Designing an antibody against translation initiation factor IF-1

The target is translation initiation factor IF-1 from Actinomycetota: MSNDDYIKASGTVLQVMGNATFKVEVEGGLEVMAKAAGRMRRGRKIRILPGDKVEVEVSTYDPTKGRIVWRYR

The starting antibody Fv: VH: QVQLQQSGAELAKPGASVNLSCKASGYTFINSYMHWVKQRPGQGLEWIGYIFPVLDHISYNQQFKDKATLTADKSSSTAYMQLSRLTYEDSSVYYCARSDYGSPESDELKVVWGTGTTVTVSS VL: DVLMTQIPLSLPVSLGDQASISCRSSQNLVDDDGDTHLEWYLQKPGQSPKLLIYKVSNRASGVPDRFSGSGSGTDFTLKISRVEAEDLGVYYCFQNLRHPATFGSGTKLEIK

Co-folded model of the target and the binder:
């Protein structure tokens, strides 16, 4: 899969679902079930909590799925 | 109950432009991908591109990037495709199609196609 | 671009025959979760295309169980166990995982 063709969006974490999976509201009110990307899990221990601002890559074929690639602040 | 109502047939001269519309009902328009597909008479299907209205994201097939312009009007739930600088090779049926997986828990793909708009380019 | 190659281009049958249509992609169609994204569509004469199969082997709602899809890697097959008159038309394989999305060239299923 081409990694450069992702649909990027900013969002706010609504709910922690477990197993590194989060419900995120992205701009425009779209709700996405997103997993933390592998690079988010390497190195530092990063906790993602409700209310956190994140960058999400939304699937190019399923708008209900994505991955969290960055946590702001 | 999902419906895609496409605009009526177009007759145009070479060099002109046409706007095709695809009005959606029965689902949340902005949260789905709206695809456009070309089919020349007696030929196969060619993917033109799609628009994802909630994020204003558009993906084009490069073959159509200088021919087709995709837009959407969120308030009227209508997708548009403008075809510019028409030639006889643009004479085709043009479909809109909506693809949707529903929810993260549902892995069922549902696809609805419009009935197509015929564009005829003639002197 | 992912090239989708269908074989055969024309498939003449008698009603009741088994039919088999092949599609090969120039690249794998596997997403990050390990799912393979290959769809099959049927376009009956004078109609819009209709989804038959998604993710290789899942029948879309309302599709009879005489339709089955299979495959792995880059090689995929659609089978119809007993062809009925309503099955006649042109079959397309399709991928939308890697943009641009691409259709196969089509296979016309027609009466001998």
């Amino acid at each position: 899969m081409s990694n450069d063709d992702y649909i990027k969006a900013s969002g706010t974490v609504l709910q922690v679902m477990g197993n590194a999976t989060f419900k995120v509201e992205v701009e425009g009110g779209l709700e996405v079930m997103a997993k933390a990307a592998g690079r988010m899990r390497r190195g530092r221990k990063i906790r993602i909590l409700p209310g956190d601002k994140v960058e999400v890559e939304v699937s190019t074929y399923d708008p209900t799925k994505g991955r969290i690639v960055w946590r702001y602040r | 109950q999902v419906q895609l109502q496409q605009s009526g047939a177009e007759l145009a001269k070479p060099g002109a432009s046409v706007n095709l519309s695809c009005k959606a009902s029965g689902y949340t328009f902005i949260n789905s991908y709206m695809h456009w597909v070309k089919q020349r008479p007696g030929q196969g299907l060619e993917w033109i591109g799609y628009i994802f209205p909630v994020l204003d994201h558009i993906s084009y097939n490069q073959q159509f990037k200088d021919k087709a312009t995709l837009t959407a009007d969120k308030s009227s739930s209508t997708a548009y495709m403008q075809l510019s600088r028409l030639t006889y090779e643009d004479s085709s049926v043009y479909y809109c199609a909506r693809s949707d997986y529903g929810s993260p828990e549902s892995d069922e793909l549902k696809v609805v196609w419009g009935t197509g708009t015929t564009v005829t380019v003639s002197s | 671009d992912v090239l989708m190659t269908q074989i055969p281009l024309s498939l003449p049958v008698s009603l009741g025959d088994q039919a088999s249509i092949s599609c090969r992609s120039s690249q794998n169609l596997v997403d990050d979760d390990g799912d393979t994204h290959l769809e099959w569509y049927l376009q009956k004469p004078g109609q819009s295309p209709k989804l038959l199969i998604y993710k290789v082997s899942n029948r879309a709602s309302g599709v009879p169980d005489r339709f089955s899809g299979s495959g792995s890697g880059t090689d995929f097959t659609l089978k119809i166990s007993r062809v009925e008159a309503e099955d006649l038309g042109v079959y397309y394989c399709f991928q939308n995982l890697r943009h641009p999305a691409t259709f196969g060239s089509g296979t016309k299923l027609e009466i001998k």

All structures and binding outcomes here are computed, not measured.

The first mutant is HC Leu55Tyr/Pro104Lys (HC is the heavy chain and LC the light, each numbered sequentially). Its predicted affinity turns out lower than the starting design's. In CDR-H2, Tyr55 keeps leucine's contacts with target Ile7 and Ala9 and trades Glu27 for Val26, Leu30 and Val58, while HC Phe52 loses target Leu30 and HC Val54 loses Gly28. In CDR-H3, Lys104 forms a salt bridge with target Glu31 but gives up proline's contact with Met33. Either change could be responsible, and the starting design remains the running best.

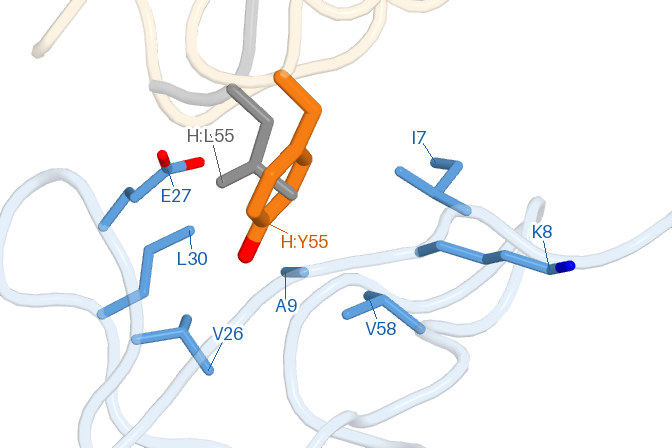
HC Leu55Tyr near target Ile7, Ala9, Val26, Glu27, Leu30 and Val58, with the old side chain gray, the new one orange and target residues blue. Throughout, dashed lines are the polar contacts of just the one model drawn; a bond that most other predictions lack is treated as absent in the text.

For HC Phe52Asp, the predicted call is much worse. This CDR-H2 phenylalanine rests against target Ile7, Leu30 and Pro63, and with aspartate the complex has no reliable modelled arrangement. The likely problem is replacing a large nonpolar ring with a small charged group, which is costly to bury among hydrocarbons.

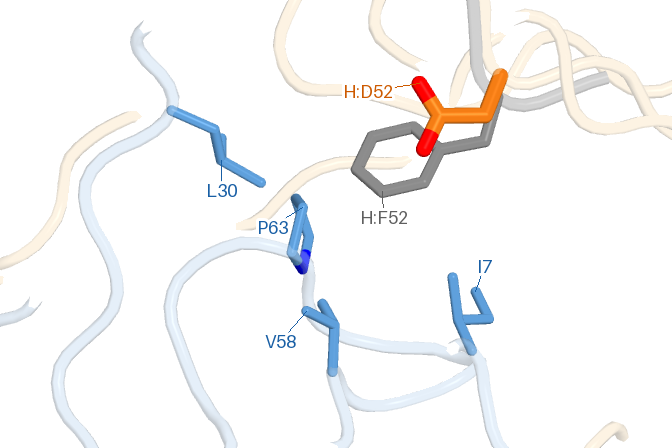
HC Phe52Asp, laid onto the earlier design's pose, with target Ile7, Leu30, Val58 and Pro63.

As I read the prediction, HC Ile30Tyr/Ser103Leu/Pro104Val with LC Asp31Leu is a large loss for binding. HC positions 30 and 103 only graze target Gly28 and Thr64, before and after. HC Val104 adds target Lys23, Glu31 and Val32 to proline's Met33 and Thr64. In CDR-L1, Leu31 lies against target Tyr61 but cannot make aspartate's hydrogen bond to it. HC Tyr33 and Tyr101 gain backbone hydrogen bonds, though Tyr33 slips off target Tyr61 and Asp62. Losing the LC hydrogen bond or proline's rigidity may matter, but the four mutations cannot be separated.

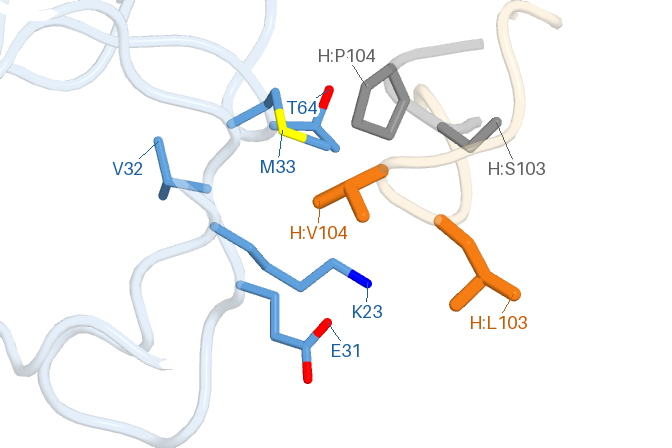
HC Pro104Val and Ser103Leu with target Lys23, Glu31, Val32, Met33 and Thr64.

LC Asn96Trp, in CDR-L3, is predicted to reduce affinity. Asparagine only brushes target Thr60 and Tyr61, whereas tryptophan presses against both. The contacts do not explain the decline, and the starting design stays in place.

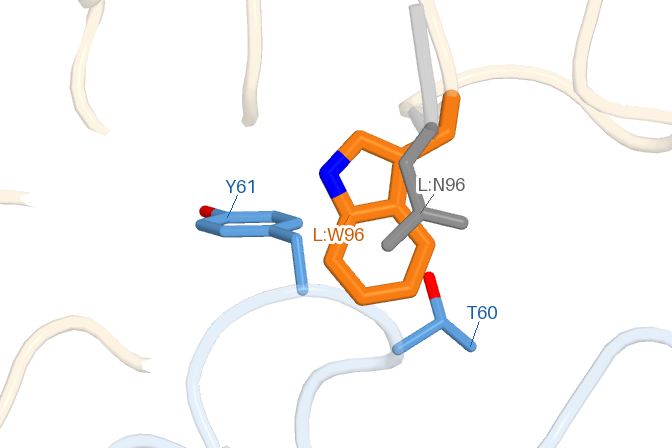
LC Asn96Trp with target Thr60 and Tyr61.

Predicted affinity after HC Tyr33Trp turns out far lower. In CDR-H1, Tyr33 lies along the target loop from Thr60 to Pro63 and hydrogen-bonds to the backbone of Ser59. Tryptophan keeps the packing but loses that bond. Backbone groups need partners when shielded from water, so the position may need a well-placed polar group more than a larger ring.

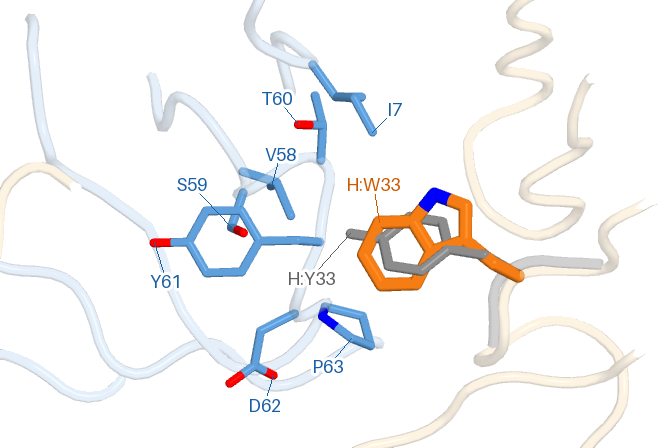
HC Tyr33Trp with target Ile7 and the stretch from Val58 to Pro63.

For HC Tyr33Phe/Phe52Ile/Tyr101Ala with LC Asn96Trp, the computed verdict is much worse. No dependable binding geometry emerges. The mutations remove the hydroxyl at HC 33, the ring at HC 52 and the CDR-H3 ring that meets target Asp62, and they add a tryptophan that was unfavorable alone. Any of these could contribute.

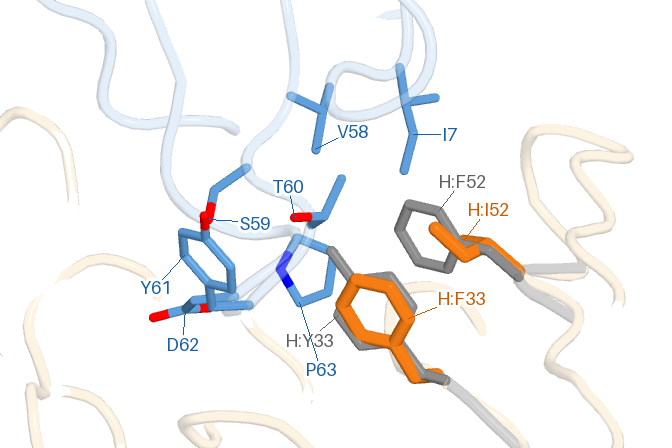
HC Tyr33Phe and Phe52Ile with target Ile7 and Val58 through Pro63.

The way I see it, LC Asp31Ser/His99Lys is a predicted gain for binding. In CDR-L3, histidine hardly reaches target Thr60, while the longer, flexible lysine hydrogen-bonds to it. LC Ser31 touches target Tyr61 without aspartate's hydrogen bond, and neighboring LC Asp32 gains one to target Tyr6. HC Tyr33 picks up target Ile7 and leaves Tyr61 and Asp62. The lysine's reach is a plausible explanation, though neither mutation is tested alone. Both carry forward in the new running best.

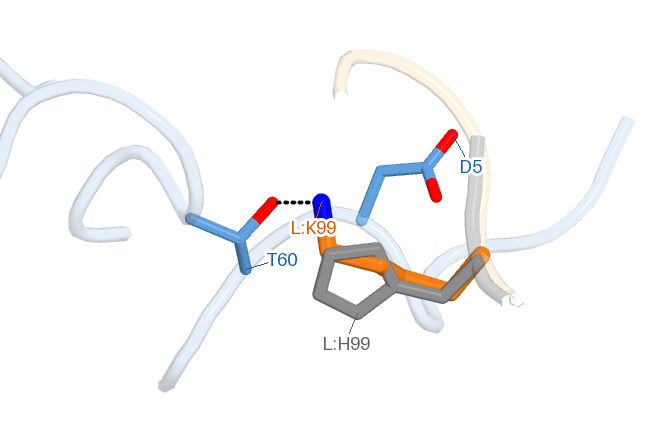
LC His99Lys with target Asp5 and Thr60.

HC Tyr33Arg is expected to reduce affinity. Arginine hydrogen-bonds to the backbone of target Thr60 instead of Ser59 and still touches Pro63, but loses tyrosine's packing with Ile7 and Thr60. LC Lys99 also loses its bond to target Thr60, and HC Leu55 its contact with Ala9. A backbone bond is apparently not enough here, perhaps because a long, charged side chain disturbs its neighbors.

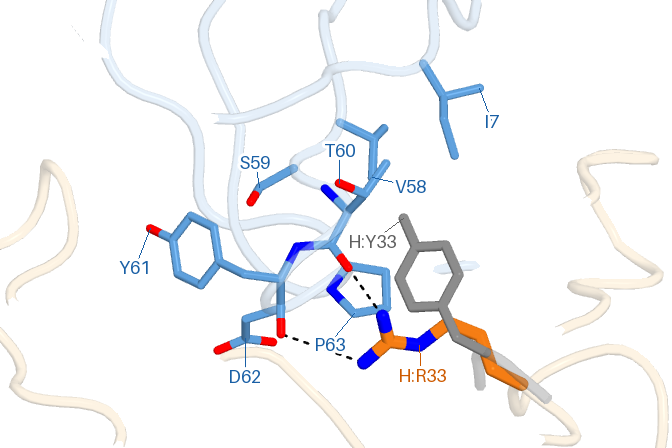
HC Tyr33Arg with target Ile7 and Val58 through Pro63.

Modelled affinity following HC Tyr33Gln/His57Phe with LC Ser31Asp/His37Tyr turns out higher. HC Gln33 gives up tyrosine's contacts for a hydrogen bond to the backbone of target Thr60, as arginine did, but is smaller and neutral. In CDR-H2, Phe57 adds target Thr60 to histidine's contact with Ile7. HC Asn31 and Tyr50 gain bonds to the target backbone at Gly28 and Thr60.

In CDR-L1, the restored Asp31 hydrogen-bonds to target Tyr61 and forms a salt bridge with Lys65. LC Tyr37 keeps histidine's contact with Tyr61, adds Asp62, and hydrogen-bonds to both Asp62 and Lys65. A potentially repulsive approach between LC Lys55 and target Lys65 disappears, although LC Asp32 loses its bond to Tyr6. This richer polar network probably helps, but credit belongs to the set. All four mutations join the running best.

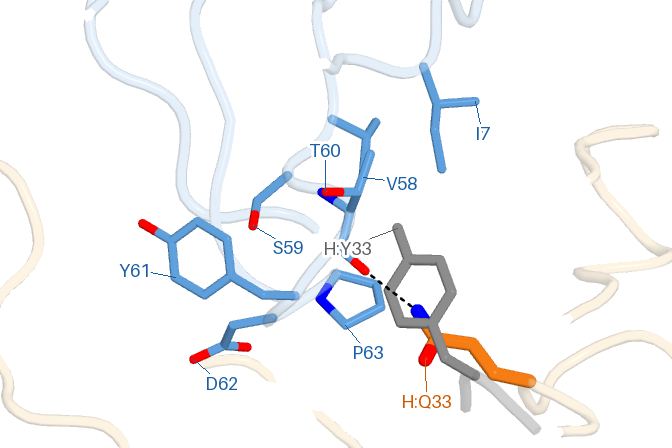
HC Tyr33Gln with target Ile7 and Val58 through Pro63.

For HC Tyr50Gln/Val54Ile/Phe57Val/Tyr101Lys, the predicted call is worse. Gln50, in CDR-H2, loses tyrosine's backbone bond and most of its contact with target Thr60, and Val57 keeps Ile7 but also loses Thr60. Ile54 shifts from target Glu27 to Gly28 and Leu30, and Lys101 from Asp62 to Thr64. HC Asn31 loses its backbone bond, and LC Lys55 again approaches target Lys65. A looser hold on Thr60 is one reasonable reading, though three aromatic rings go at once.

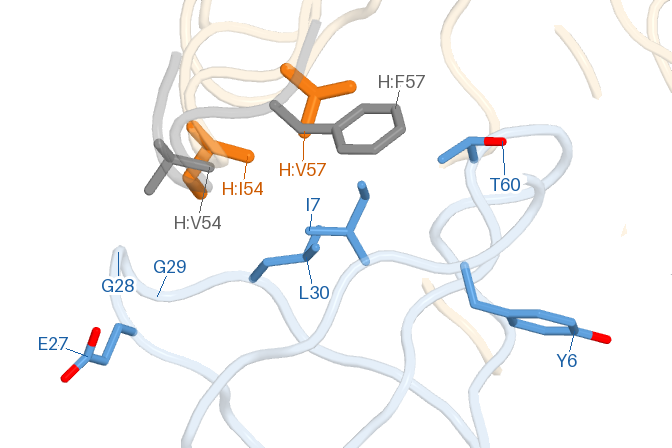
HC Val54Ile and Phe57Val with target Ile7, Glu27, Gly28, Leu30 and Thr60.

I read HC Asp107Asn as making little difference to predicted binding. This CDR-H3 aspartate has no persistent target contact, while asparagine hydrogen-bonds to target Thr64. The new bond may merely replace one with water. The running best keeps Asp107.

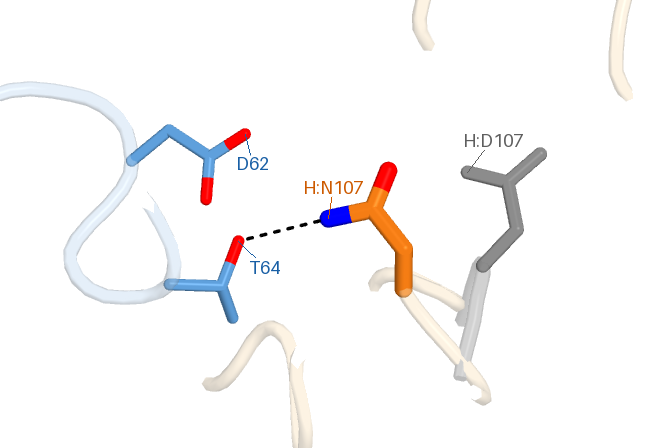
HC Asp107Asn with target Asp62 and Thr64.

HC Phe57Arg with LC Asp35Asn is predicted to reduce affinity sharply. Arg57 still touches target Ile7 and bonds to the backbone of Tyr6, but leaves Thr60. In CDR-L1, neutral Asn35 loses aspartate's salt bridge with target Lys65. HC Asn31 and Tyr50 lose their backbone bonds, and although HC Pro104 gains a backbone bond with target Lys65, HC Asp107 ends up near the like-charged target Asp62. Weaker holds on Thr60 and Lys65 could both contribute.

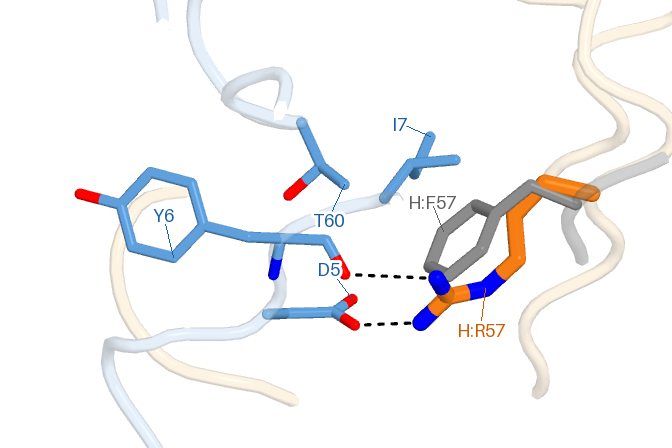
HC Phe57Arg with target Asp5, Tyr6, Ile7 and Thr60.

Predicted affinity following LC Ala101Gly is essentially unchanged. Neither residue at this CDR-L3 position makes lasting contact with the target, so removing a methyl group probably costs little. Alanine stays.

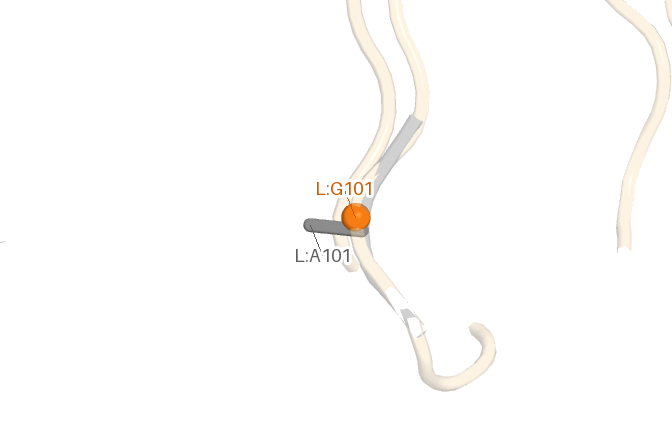
LC Ala101Gly, with no target residue close enough to draw.

For HC Leu55Tyr alone, the computed verdict is better. In the running best, leucine touches target Ile7 and Val58. Tyrosine keeps Ile7 and exchanges Val58 for Ala9, Val26, Glu27 and Leu30, while HC Asn31 settles against target Gly28. The broad ring seems to suit this largely nonpolar patch. The first mutant's decline may therefore have come from HC Pro104Lys, although the surrounding antibody has also changed since then. Tyr55 enters the running best.

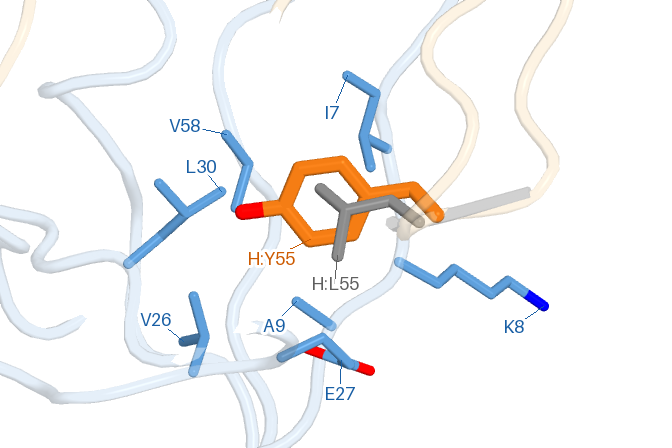
HC Leu55Tyr with target Ile7, Ala9, Val26, Glu27, Leu30 and Val58.

The way I see it, HC Tyr55Glu with LC Lys99Tyr is a large predicted loss for binding. The complex has no trustworthy modelled pose. Glutamate would put a negative charge on the nonpolar patch, close to target Glu27, and tyrosine cannot make the salt bridge that LC Lys99 by now forms with target Asp5. Either or both could account for the result.

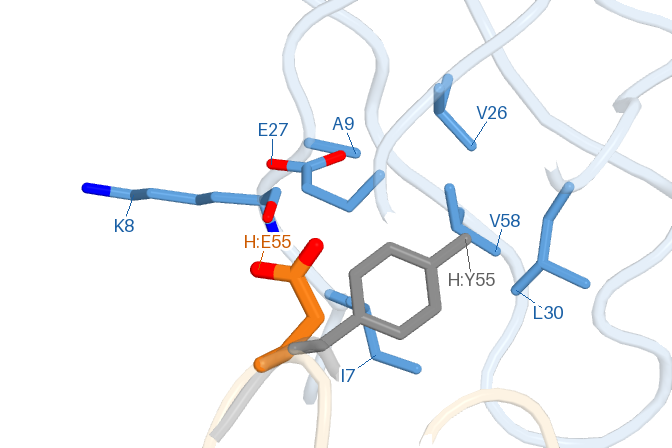
HC Tyr55Glu, laid onto the earlier design's pose, with target Ile7, Ala9, Val26, Glu27, Leu30 and Val58.

LC Leu97Tyr comes out roughly neutral for predicted affinity. Both side chains at this CDR-L3 position lie against target Tyr61, so the ring appears to add little. A new salt bridge between LC Lys55 and target Asp62 brings no clear benefit, and leucine stays.

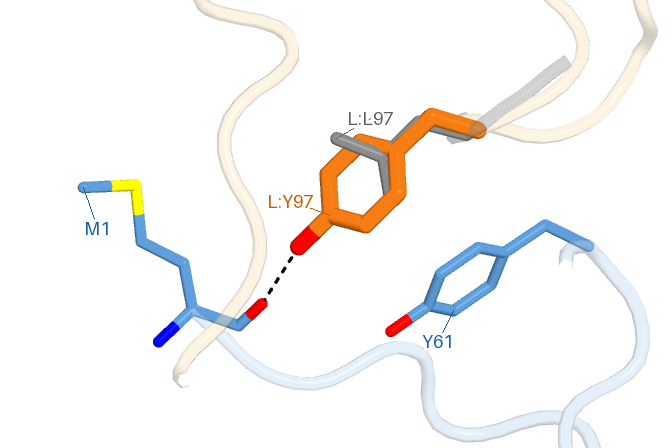
LC Leu97Tyr with target Met1 and Tyr61.

The best design overall carries HC Tyr33Gln/Leu55Tyr/His57Phe and LC His37Tyr/His99Lys, with LC 31 back at its original aspartate. It is predicted to bind far better than the start, with a confidently modelled interface: VH: QVQLQQSGAELAKPGASVNLSCKASGYTFINSQMHWVKQRPGQGLEWIGYIFPVYDFISYNQQFKDKATLTADKSSSTAYMQLSRLTYEDSSVYYCARSDYGSPESDELKVVWGTGTTVTVSS VL: DVLMTQIPLSLPVSLGDQASISCRSSQNLVDDDGDTYLEWYLQKPGQSPKLLIYKVSNRASGVPDRFSGSGSGTDFTLKISRVEAEDLGVYYCFQNLRKPATFGSGTKLEIK

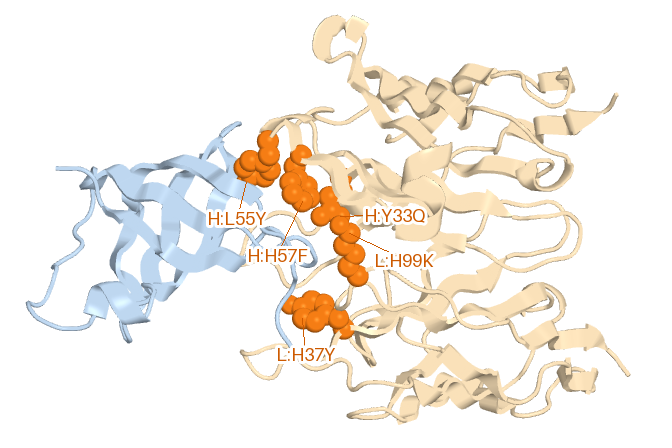
The final complex, with the target pale blue, the binder pale orange and side chains that differ from the start as orange spheres.

For this target, the predictions favor aromatic cover over Ile7, Leu30 and their neighbors, supplied by HC Phe52, Tyr55 and Phe57. Around target Thr60 they favor neutral side chains that hydrogen-bond to the backbone, here HC Gln33 and Tyr50. The rest of that loop suits tyrosines at HC 101 and LC 37, against target Asp62 and, for the latter, Tyr61. They also favor matched charges: LC Asp31, Asp33 and Asp35 around target Lys65, and LC Lys99 beside target Asp5. Many of these preferences rest on combined mutations, with the clearest single-mutation support for HC Phe52 and Tyr55.

The predictions argue against acidic residues on the nonpolar patch, tryptophan or arginine at HC 33, and tryptophan at LC 96. More tentatively, they favor keeping HC Pro104 and LC Asp35. They give little reason to chase extra contacts at HC 107 or LC 97, where the changes tried leave expected binding about the same.